# Side-chain changes in an antibody Fv against an EthD domain-containing protein

A largely helical surface that mixes methionine and phenylalanine with glutamine and glutamate poses a double problem: a binder must cover the nonpolar groups without stranding polar ones away from water or a hydrogen-bond partner. The site addressed here, on an EthD domain-containing protein from Sphingomonas, was of this kind. All structures were predicted, and all binding outcomes were computed from them rather than measured.

Target sequence: MMVTMTVLYPYDAEKPFDEAYFTATHVPLLKEVWGDAVTVVSVHHALAGLSGDPAFSTIAQVDFASMEAFQQAMAQPRSAEVQGDVVNYSGVVPQVQLSRKVA

Starting Fv: VH: EVQLQQSGPELVKPGASVKVSCKASGYTFTNSFIYWVKQNHGESLEWIAYILWSLDLKFYNQKFQGKATVTLDKSSSTAFMHLNSLTSEDSAVYYCARIDLVDAFWGQGTLVTVSA VL: QAVVTQESALTTSPGETVTLTCRSSTGAVTTDNNVNWVQEKPDHLFSGLIGVKLNRYPGVPARFSGSLTGDKAVLTITGAQTEDEAIYFCALLFGTNVVFGGGTKLTVL

Here is the predicted structure of the unmutated complex.
Amino acid sequence: MMVTMTVLYPYDAEKPFDEAYFTATHVPLLKEVWGDAVTVVSVHHALAGLSGDPAFSTIAQVDFASMEAFQQAMAQPRSAEVQGDVVNYSGVVPQVQLSRKVA
Amino acid sequence: EVQLQQSGPELVKPGASVKVSCKASGYTFTNSFIYWVKQNHGESLEWIAYILWSLDLKFYNQKFQGKATVTLDKSSSTAFMHLNSLTSEDSAVYYCARIDLVDAFWGQGTLVTVSA
Amino acid sequence: QAVVTQESALTTSPGETVTLTCRSSTGAVTTDNNVNWVQEKPDHLFSGLIGVKLNRYPGVPARFSGSLTGDKAVLTITGAQTEDEAIYFCALLFGTNVVFGGGTKLTVL
């Protein structure tokens, strides 16, 4: 069963998300570390909120081949490099959830 | 050298709650899963929950949803399991375990006894 | 509901090679089931033995090895010793769920 890790970066006008660093450095890093466990990475930056400011500046979705692959990937020692890299592009603590893709 | 120290035994009445602690010493936390396990009558093992330390991602055995709540305090290197609405069926020894690809450590167990 | 099955008891003698098996009700046990082997010695002393990469955890004697053979996970003790008398559990991952086998009580006489 494929699983998706969704990483939600809350919007904060005073703590902008560094899109260029994320796409040029962070995404390649996570692909290097997690390798074949990752099947798809999609990243969406907010254009607007429909009722004011967007709730999130950026939403990243990382698809893993299975829950088992996700668990093995997260347990790798180098996964600390991926998680520790957050400070280089985000001033906010991201929210994280794991979901199954149904459509 | 890593050790997991669990809180001491609990003797409580039906309907009470308990909070079991699991404190790590002797290491820097890495990408580890913390598991909580129930040992029934000194024999069978049943998984309750696990939590990915780094992301605070929690996974529960459906049988224990509503019964158990797991949390972390990263500043004290301590994991917690809260059991509510205790019945005699919850009398068991409860273990925490910290597992990654290269290491596995088990706590000494916490005896919970629910007696009228 | 996945069921994980182990031998309930095995008896061996010092110096003998003994194999313990771990079977899944859902099919073959593969490298992706995140197999773990755990030893319980008297007085509820639990120790990890074999991790998901079929690696021995630090401090585990070289006589213990894990493998996948046929459709099952196997724990092999090559040259069993009297201190190996214990209960051995396997655990498998099925989606988000961890399932323990019933445990194998190994007697060394």

Binder residues carry the prefix H: (heavy chain) or L: (light chain), and target residues have none. Numbering is sequential along each chain.

In the starting design, the second heavy-chain loop laid nonpolar side chains against M67, M74, V96 and L98. H:F33 and H:Y35 converged on Q71, while the light chain met M67, E68, Q71 and Q72. Each mutant was made from, and compared with, the best design so far.

1. L:G95V added a branched side chain to a glycine in the third light-chain loop whose backbone hydrogen-bonded to E68. Computed binding went down, and no reliable pose emerged. In the starting arrangement, that bond may have depended on glycine's conformational freedom.

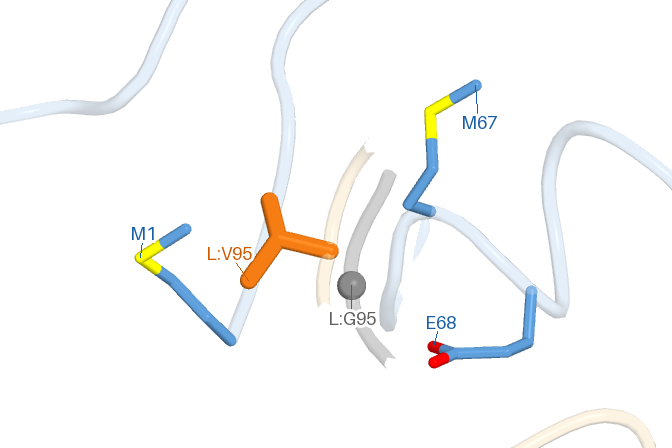
L:G95V near M1, M67 and E68, with the old side chain gray, the new one orange and target residues blue. These views use one predicted model apiece and draw its polar contacts as dashes; the text goes by what most predictions agree on, which may be fewer bonds.

2. H:L52Y and H:L55R were combined with L:L93V and L:T96L. H:L52 had touched M74; H:L55, Q83 and V96; L:L93, E68 and Q71; and L:T96, M67. The mutant was predicted to bind worse. Its placement was uncertain, and although a charge beside nonpolar surface could have been costly, no single change could be blamed.

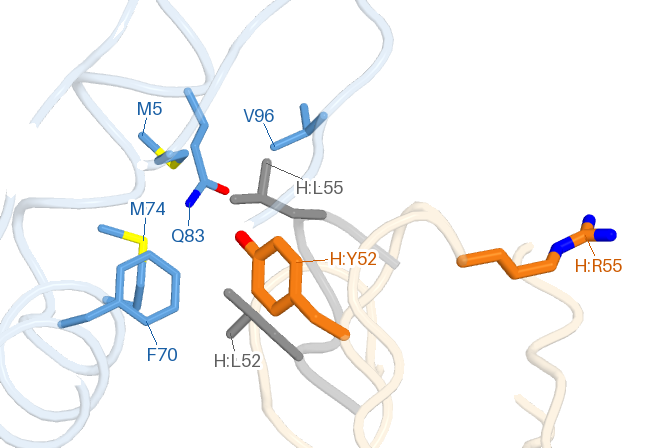
H:L55R and H:L52Y laid onto the earlier pose, near F70, M74, Q83 and V96.

3. H:N31L, H:F33S, H:Y35Q and H:L57E came together. H:N31 had hydrogen-bonded to the Q76 backbone and H:Y35 to Q71, while H:F33 had covered Q71 and M74, and H:L57 had met V96. A large predicted loss followed, with no dependable model of the complex. Removing two aromatic rings plausibly stripped away much of the packing around Q71.

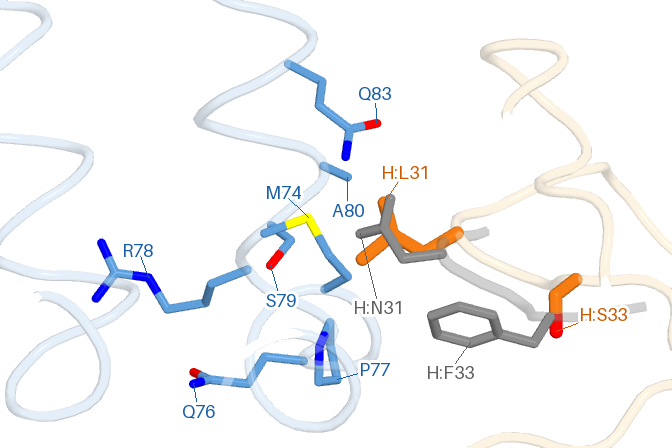
H:N31L and H:F33S superimposed on the earlier pose, with M74, Q76 and P77.

4. L:V52F enlarged a second-loop valine resting on Q72, and L:F94R replaced a ring that only grazed E68. This pair ranked worse. The new contacts could not be established, leaving the effects of added bulk and added charge unresolved.

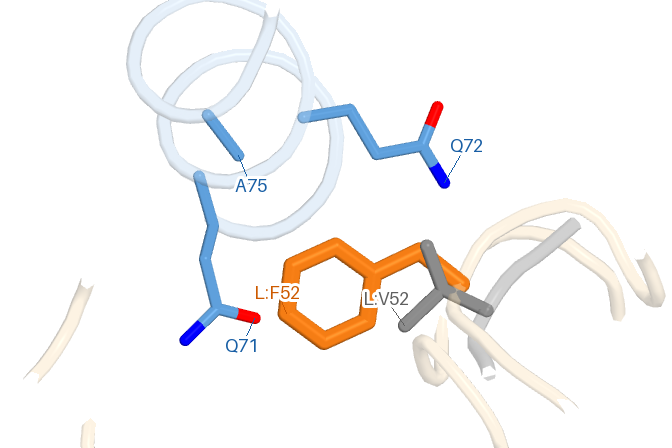
L:V52F beside Q71, Q72 and A75.

5. L:D32N neutralized an aspartate at the fringe of E68, and L:G95F replaced the glycine whose backbone bonded to that glutamate. Together they were predicted to weaken binding. No trustworthy pose was obtained, but as in mutant 1, disturbance of the loop at the glycine was a possible cause.

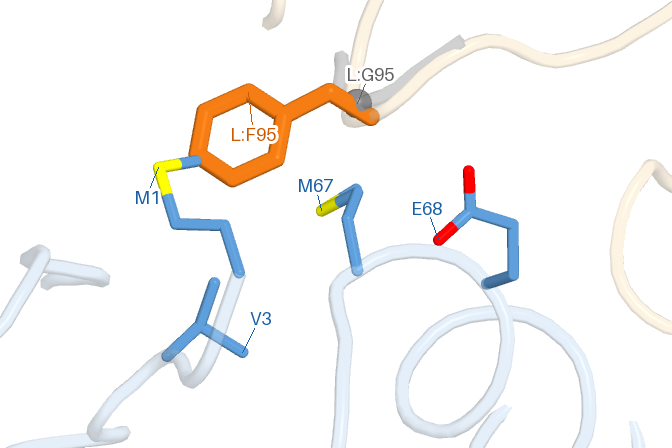
L:G95F laid onto the earlier pose, near M1, V3, M67 and E68.

6. H:N31D, H:F33W and H:Y35S altered the first-loop residues that engaged Q76, Q71 and M74, while H:L101R replaced a third-loop leucine lying against A75 and Q76. Computed binding fell, and the Fv could not be placed with confidence. Serine was probably too short to replace tyrosine's bond to Q71, though any of the four changes could have contributed.

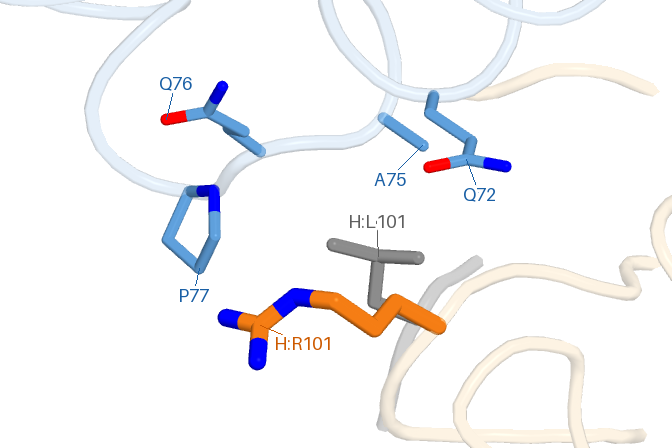
H:L101R superimposed on the earlier pose, with Q72, A75, Q76 and P77.

7. H:Y35W alone exchanged the tyrosine that hydrogen-bonded to Q71. The result was a predicted loss, without a well-defined pose. Tryptophan is broader and lacks the hydroxyl, which suggested that an aromatic ring was not enough here.

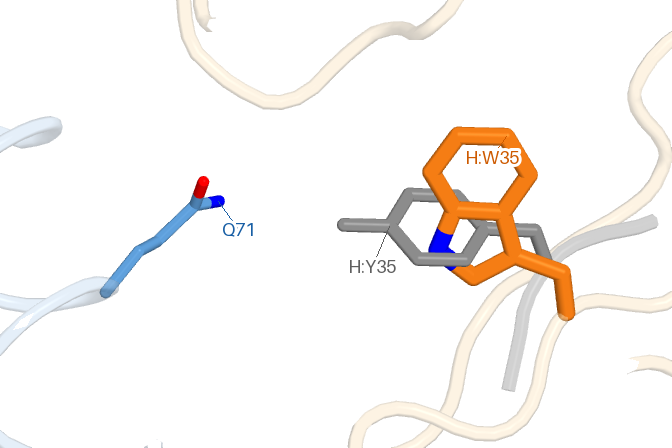
H:Y35W beside Q71.

8. H:F33W enlarged the ring lying on Q71 and M74, and L:V52N put an amide in place of the valine against Q72. The mutant was predicted to bind far better and became the best design so far. H:W33 packed against F70, Q71 and M74 and hydrogen-bonded to the Q71 backbone, while L:N52 bonded to E68. H:L57 shifted from V96 to F70 and H:L101 from A75 to Q72, and L:N34 lost its bond to the E68 backbone. Both new side chains supplied a hydrogen-bond donor that the old ones lacked, so either or both could have helped.

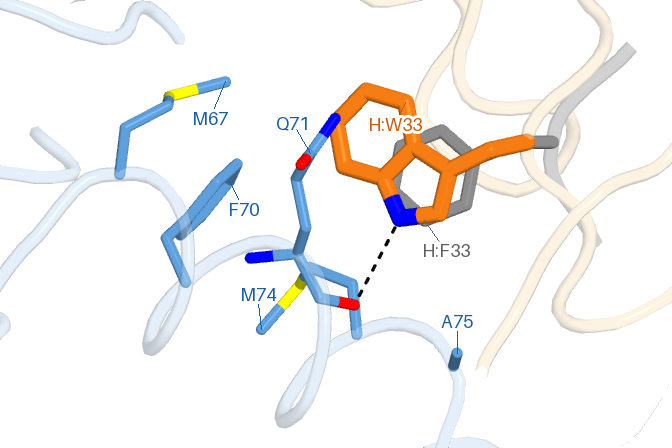
H:F33W among M67, F70, Q71, M74 and A75.

9. L:T31H replaced a first-loop threonine in marginal contact with E68. Computed binding dropped sharply. Histidine likewise only brushed E68, but the L:N52 bond to E68 and the contact of H:F59 with M67 disappeared. The effect may have been indirect, since the local contacts did not explain its size.

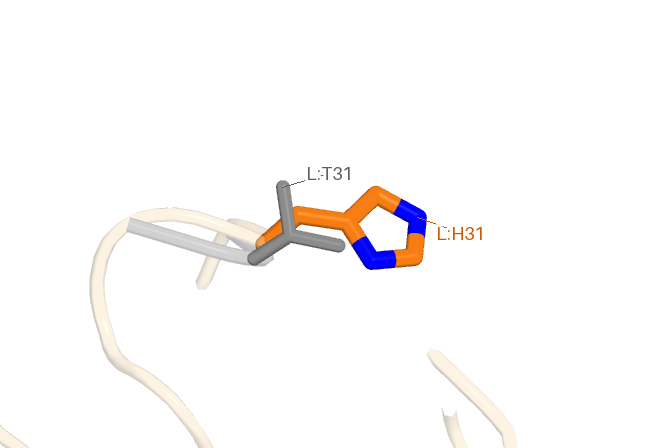
L:T31H with the earlier binder laid onto the new pose and no target residue near enough to draw.

10. L:T96I exchanged the third-loop threonine on M67 for a larger, wholly nonpolar side chain. It was predicted to strengthen binding and was carried forward. Isoleucine stayed on M67, H:L52 gained A75, and H:L55 gained M74 and S79, although H:N31 lost its bonds to the Q76 and P77 backbones. Hydrocarbon probably suited the methionine better than a hydroxyl, and the added heavy-chain packing may also have counted.

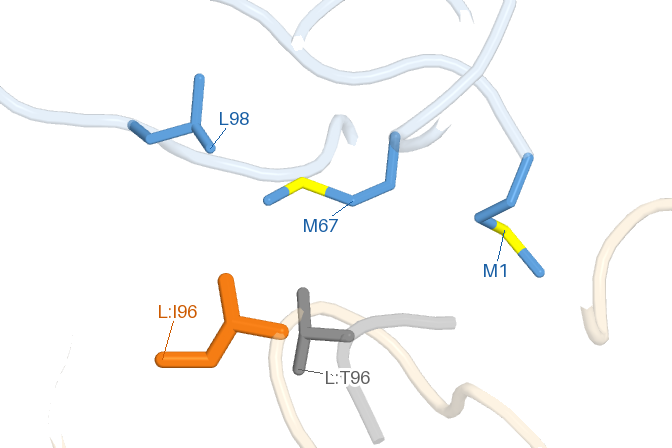
L:T96I near M1, M67 and L98.

11. H:F59A removed a second-loop ring that spanned M67, F70 and L98, and L:N34S shortened a residue against E68. The mutant ranked far worse and yielded no credible pose. An unfilled space over the nonpolar patch was a likely cause, although the two changes were not separated.

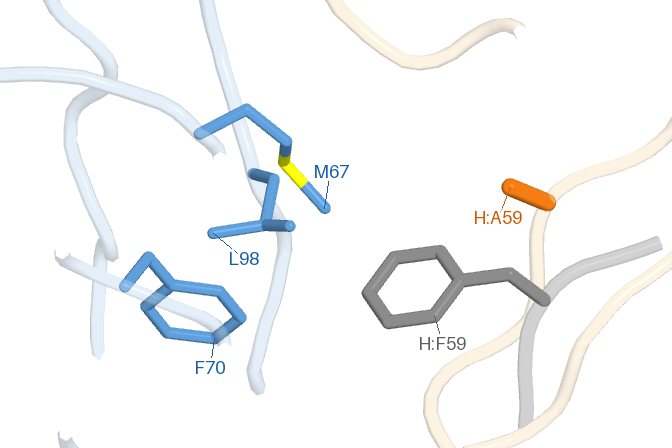
H:F59A facing M67, F70 and L98.

12. H:L57S replaced the leucine on F70 and M74, and L:G95E put an acid at a glycine that by now only skimmed M67. Binding was predicted to weaken. L:E95 touched M1 and formed a salt bridge with R100, but H:S57 made no lasting contact, and H:L52 and H:L55 lost the packing gained in mutant 10. The new ion pair apparently did not compensate for the lost leucine contacts.

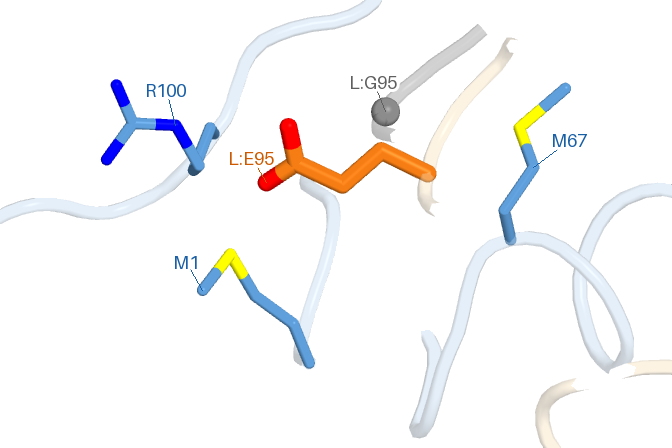
L:G95E with M1, M67 and R100.

13. H:L55W, H:L57N, H:F59Y and L:I96F changed four nonpolar contact residues. H:L55 had lain against M74, S79 and A80; H:L57 against F70 and M74; H:F59 against M67, F70 and L98; and L:I96 against M67. The predicted loss was large, and the pose was unresolved. Crowding and added polarity over a nonpolar surface were both plausible reasons.

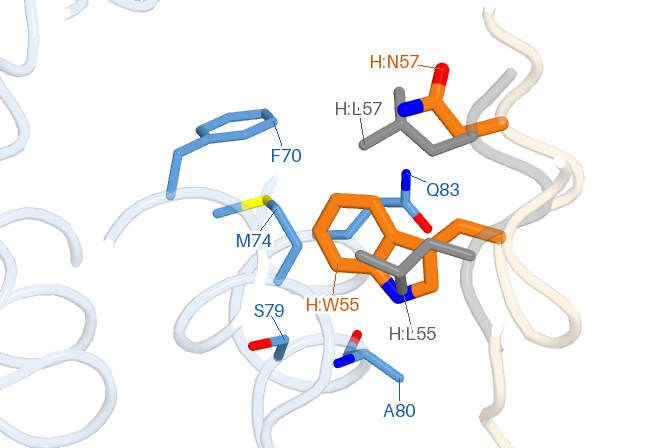
H:L55W and H:L57N laid onto the earlier pose, near F70, M74, S79, A80 and Q83.

14. H:W33F restored the original ring where tryptophan had packed against Q71 and bonded to its backbone. Computed binding went down. Phenylalanine touched F70, Q71 and M74 but could not donate that hydrogen bond, and the H:Y35 bond to Q71 was also lost. This reversal isolated a benefit of tryptophan, probably arising from its indole NH, although the same residue had not rescued the combination in mutant 6.

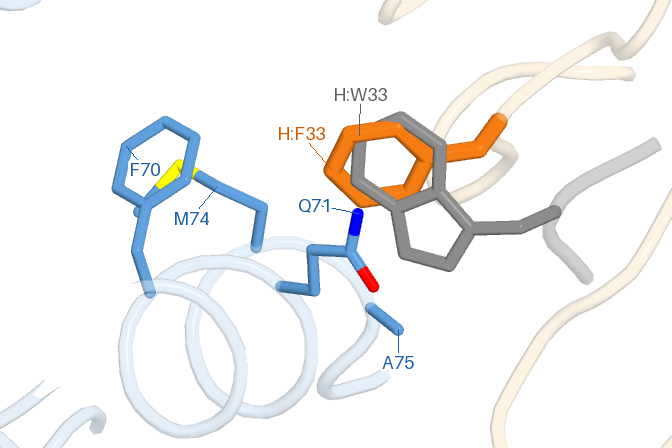
H:W33F beside F70, Q71, M74 and A75.

15. H:L52V and H:L101S shortened leucines, the first on M74 and A75 and the second on Q72. Alongside them, L:D32F and L:N52V replaced residues hydrogen-bonded to the M1 backbone and to E68, respectively. This mutant was predicted to bind far worse. With no reliable structure, a combined cost of reduced packing and missing polar partners could only be inferred.

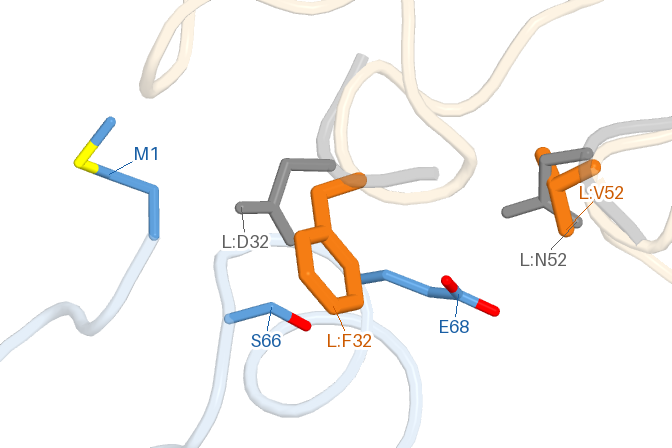
L:D32F and L:N52V superimposed on the earlier pose, with M1, S66 and E68.

16. L:D32E lengthened the aspartate bonded to the M1 backbone, L:G95V replaced the glycine at the edge of M67, and L:F94V and L:N97D altered residues without persistent target contacts. The outcome was a predicted gain, and all four changes were kept. L:E32 retained the M1 bond and reached S66, L:V95 packed against M1, and L:L93 gained E68, while L:N52 lost its E68 bond. Wider coverage around M1 and S66 may have helped, but no change was isolated. Unlike in mutant 1, the glycine had no E68 bond left to lose, which perhaps made valine acceptable.

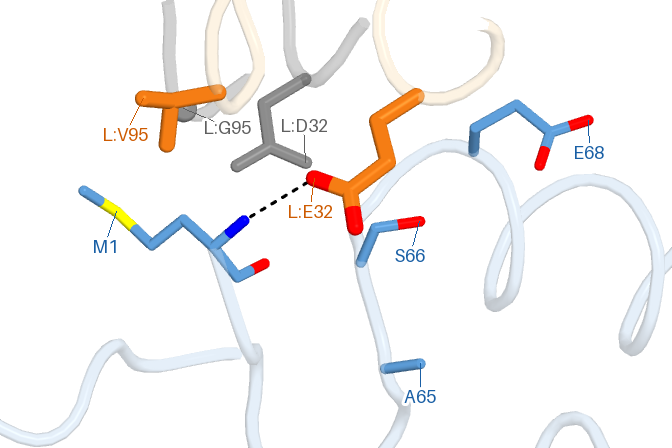
L:D32E and L:G95V near M1, A65, S66 and E68.

17. L:I96F, now made alone, placed a ring where isoleucine had met M67. Computed binding fell steeply, and no convincing pose was found. Phenylalanine was probably too large or too flat for the space beside the methionine.

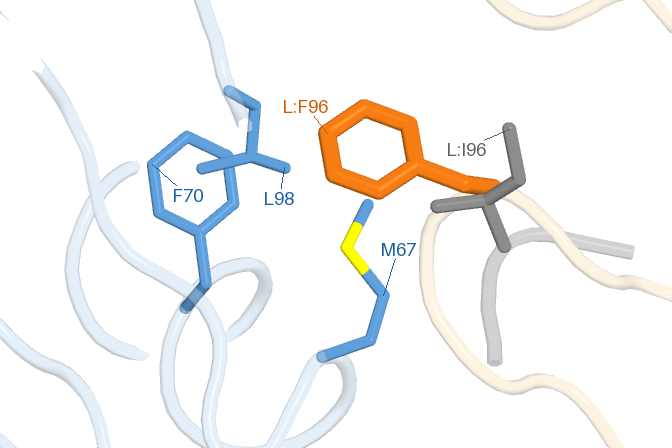
L:I96F laid onto the earlier pose, near M67, F70 and L98.

18. L:I96V shortened the same isoleucine on M67 by one carbon. The mutant ranked far worse. Valine still touched M67, and H:W33 gained F70 and M74, but H:L52 lost A75 and H:L55 lost M74 and S79. These leucine contacts had arrived with isoleucine in mutant 10, suggesting that its length influenced how the whole Fv sat.

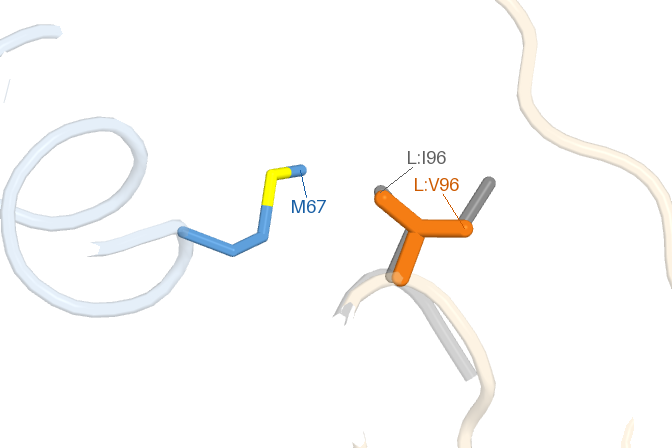
L:I96V beside M67.

Mutant 16 was the best design overall. It carried H:F33W, L:D32E, L:V52N, L:F94V, L:G95V, L:T96I and L:N97D, had a confidently modelled interface, and was predicted to bind far better than the starting Fv.

Final Fv: VH: EVQLQQSGPELVKPGASVKVSCKASGYTFTNSWIYWVKQNHGESLEWIAYILWSLDLKFYNQKFQGKATVTLDKSSSTAFMHLNSLTSEDSAVYYCARIDLVDAFWGQGTLVTVSA VL: QAVVTQESALTTSPGETVTLTCRSSTGAVTTENNVNWVQEKPDHLFSGLIGNKLNRYPGVPARFSGSLTGDKAVLTITGAQTEDEAIYFCALLVVIDVVFGGGTKLTVL

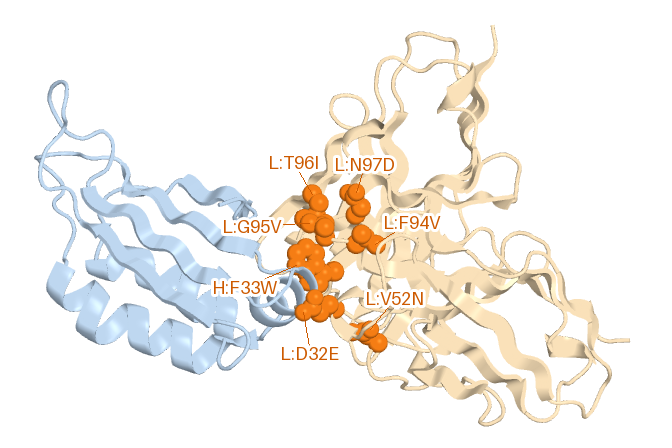
The final complex, with the target pale blue, the binder pale orange and side chains that differ from the start as orange spheres.

Overall, the predictions favored close nonpolar coverage of M67, F70, M74 and L98, together with hydrogen bonds to Q71. The clearest preferences came from single changes: tryptophan at H:33, offering a donor to the Q71 backbone; tyrosine at H:35, also bonded to Q71; and isoleucine at L:96, which ranked above threonine, valine and phenylalanine against M67. Rings at H:50 and H:59 and leucines at H:52, H:55 and H:57 completed the cover, although H:50 was never varied and the others were changed only in combinations.

At the rim, the predictions favored a set that included an acid at L:32 bonded to the M1 backbone and a valine at L:95, whose value depended on its setting. The bond from L:N52 to E68 appeared dispensable. The predictions disfavored histidine at L:31, a larger or smaller side chain at L:96, and combinations that shortened the nonpolar contact residues or made them polar, even when a salt bridge formed elsewhere.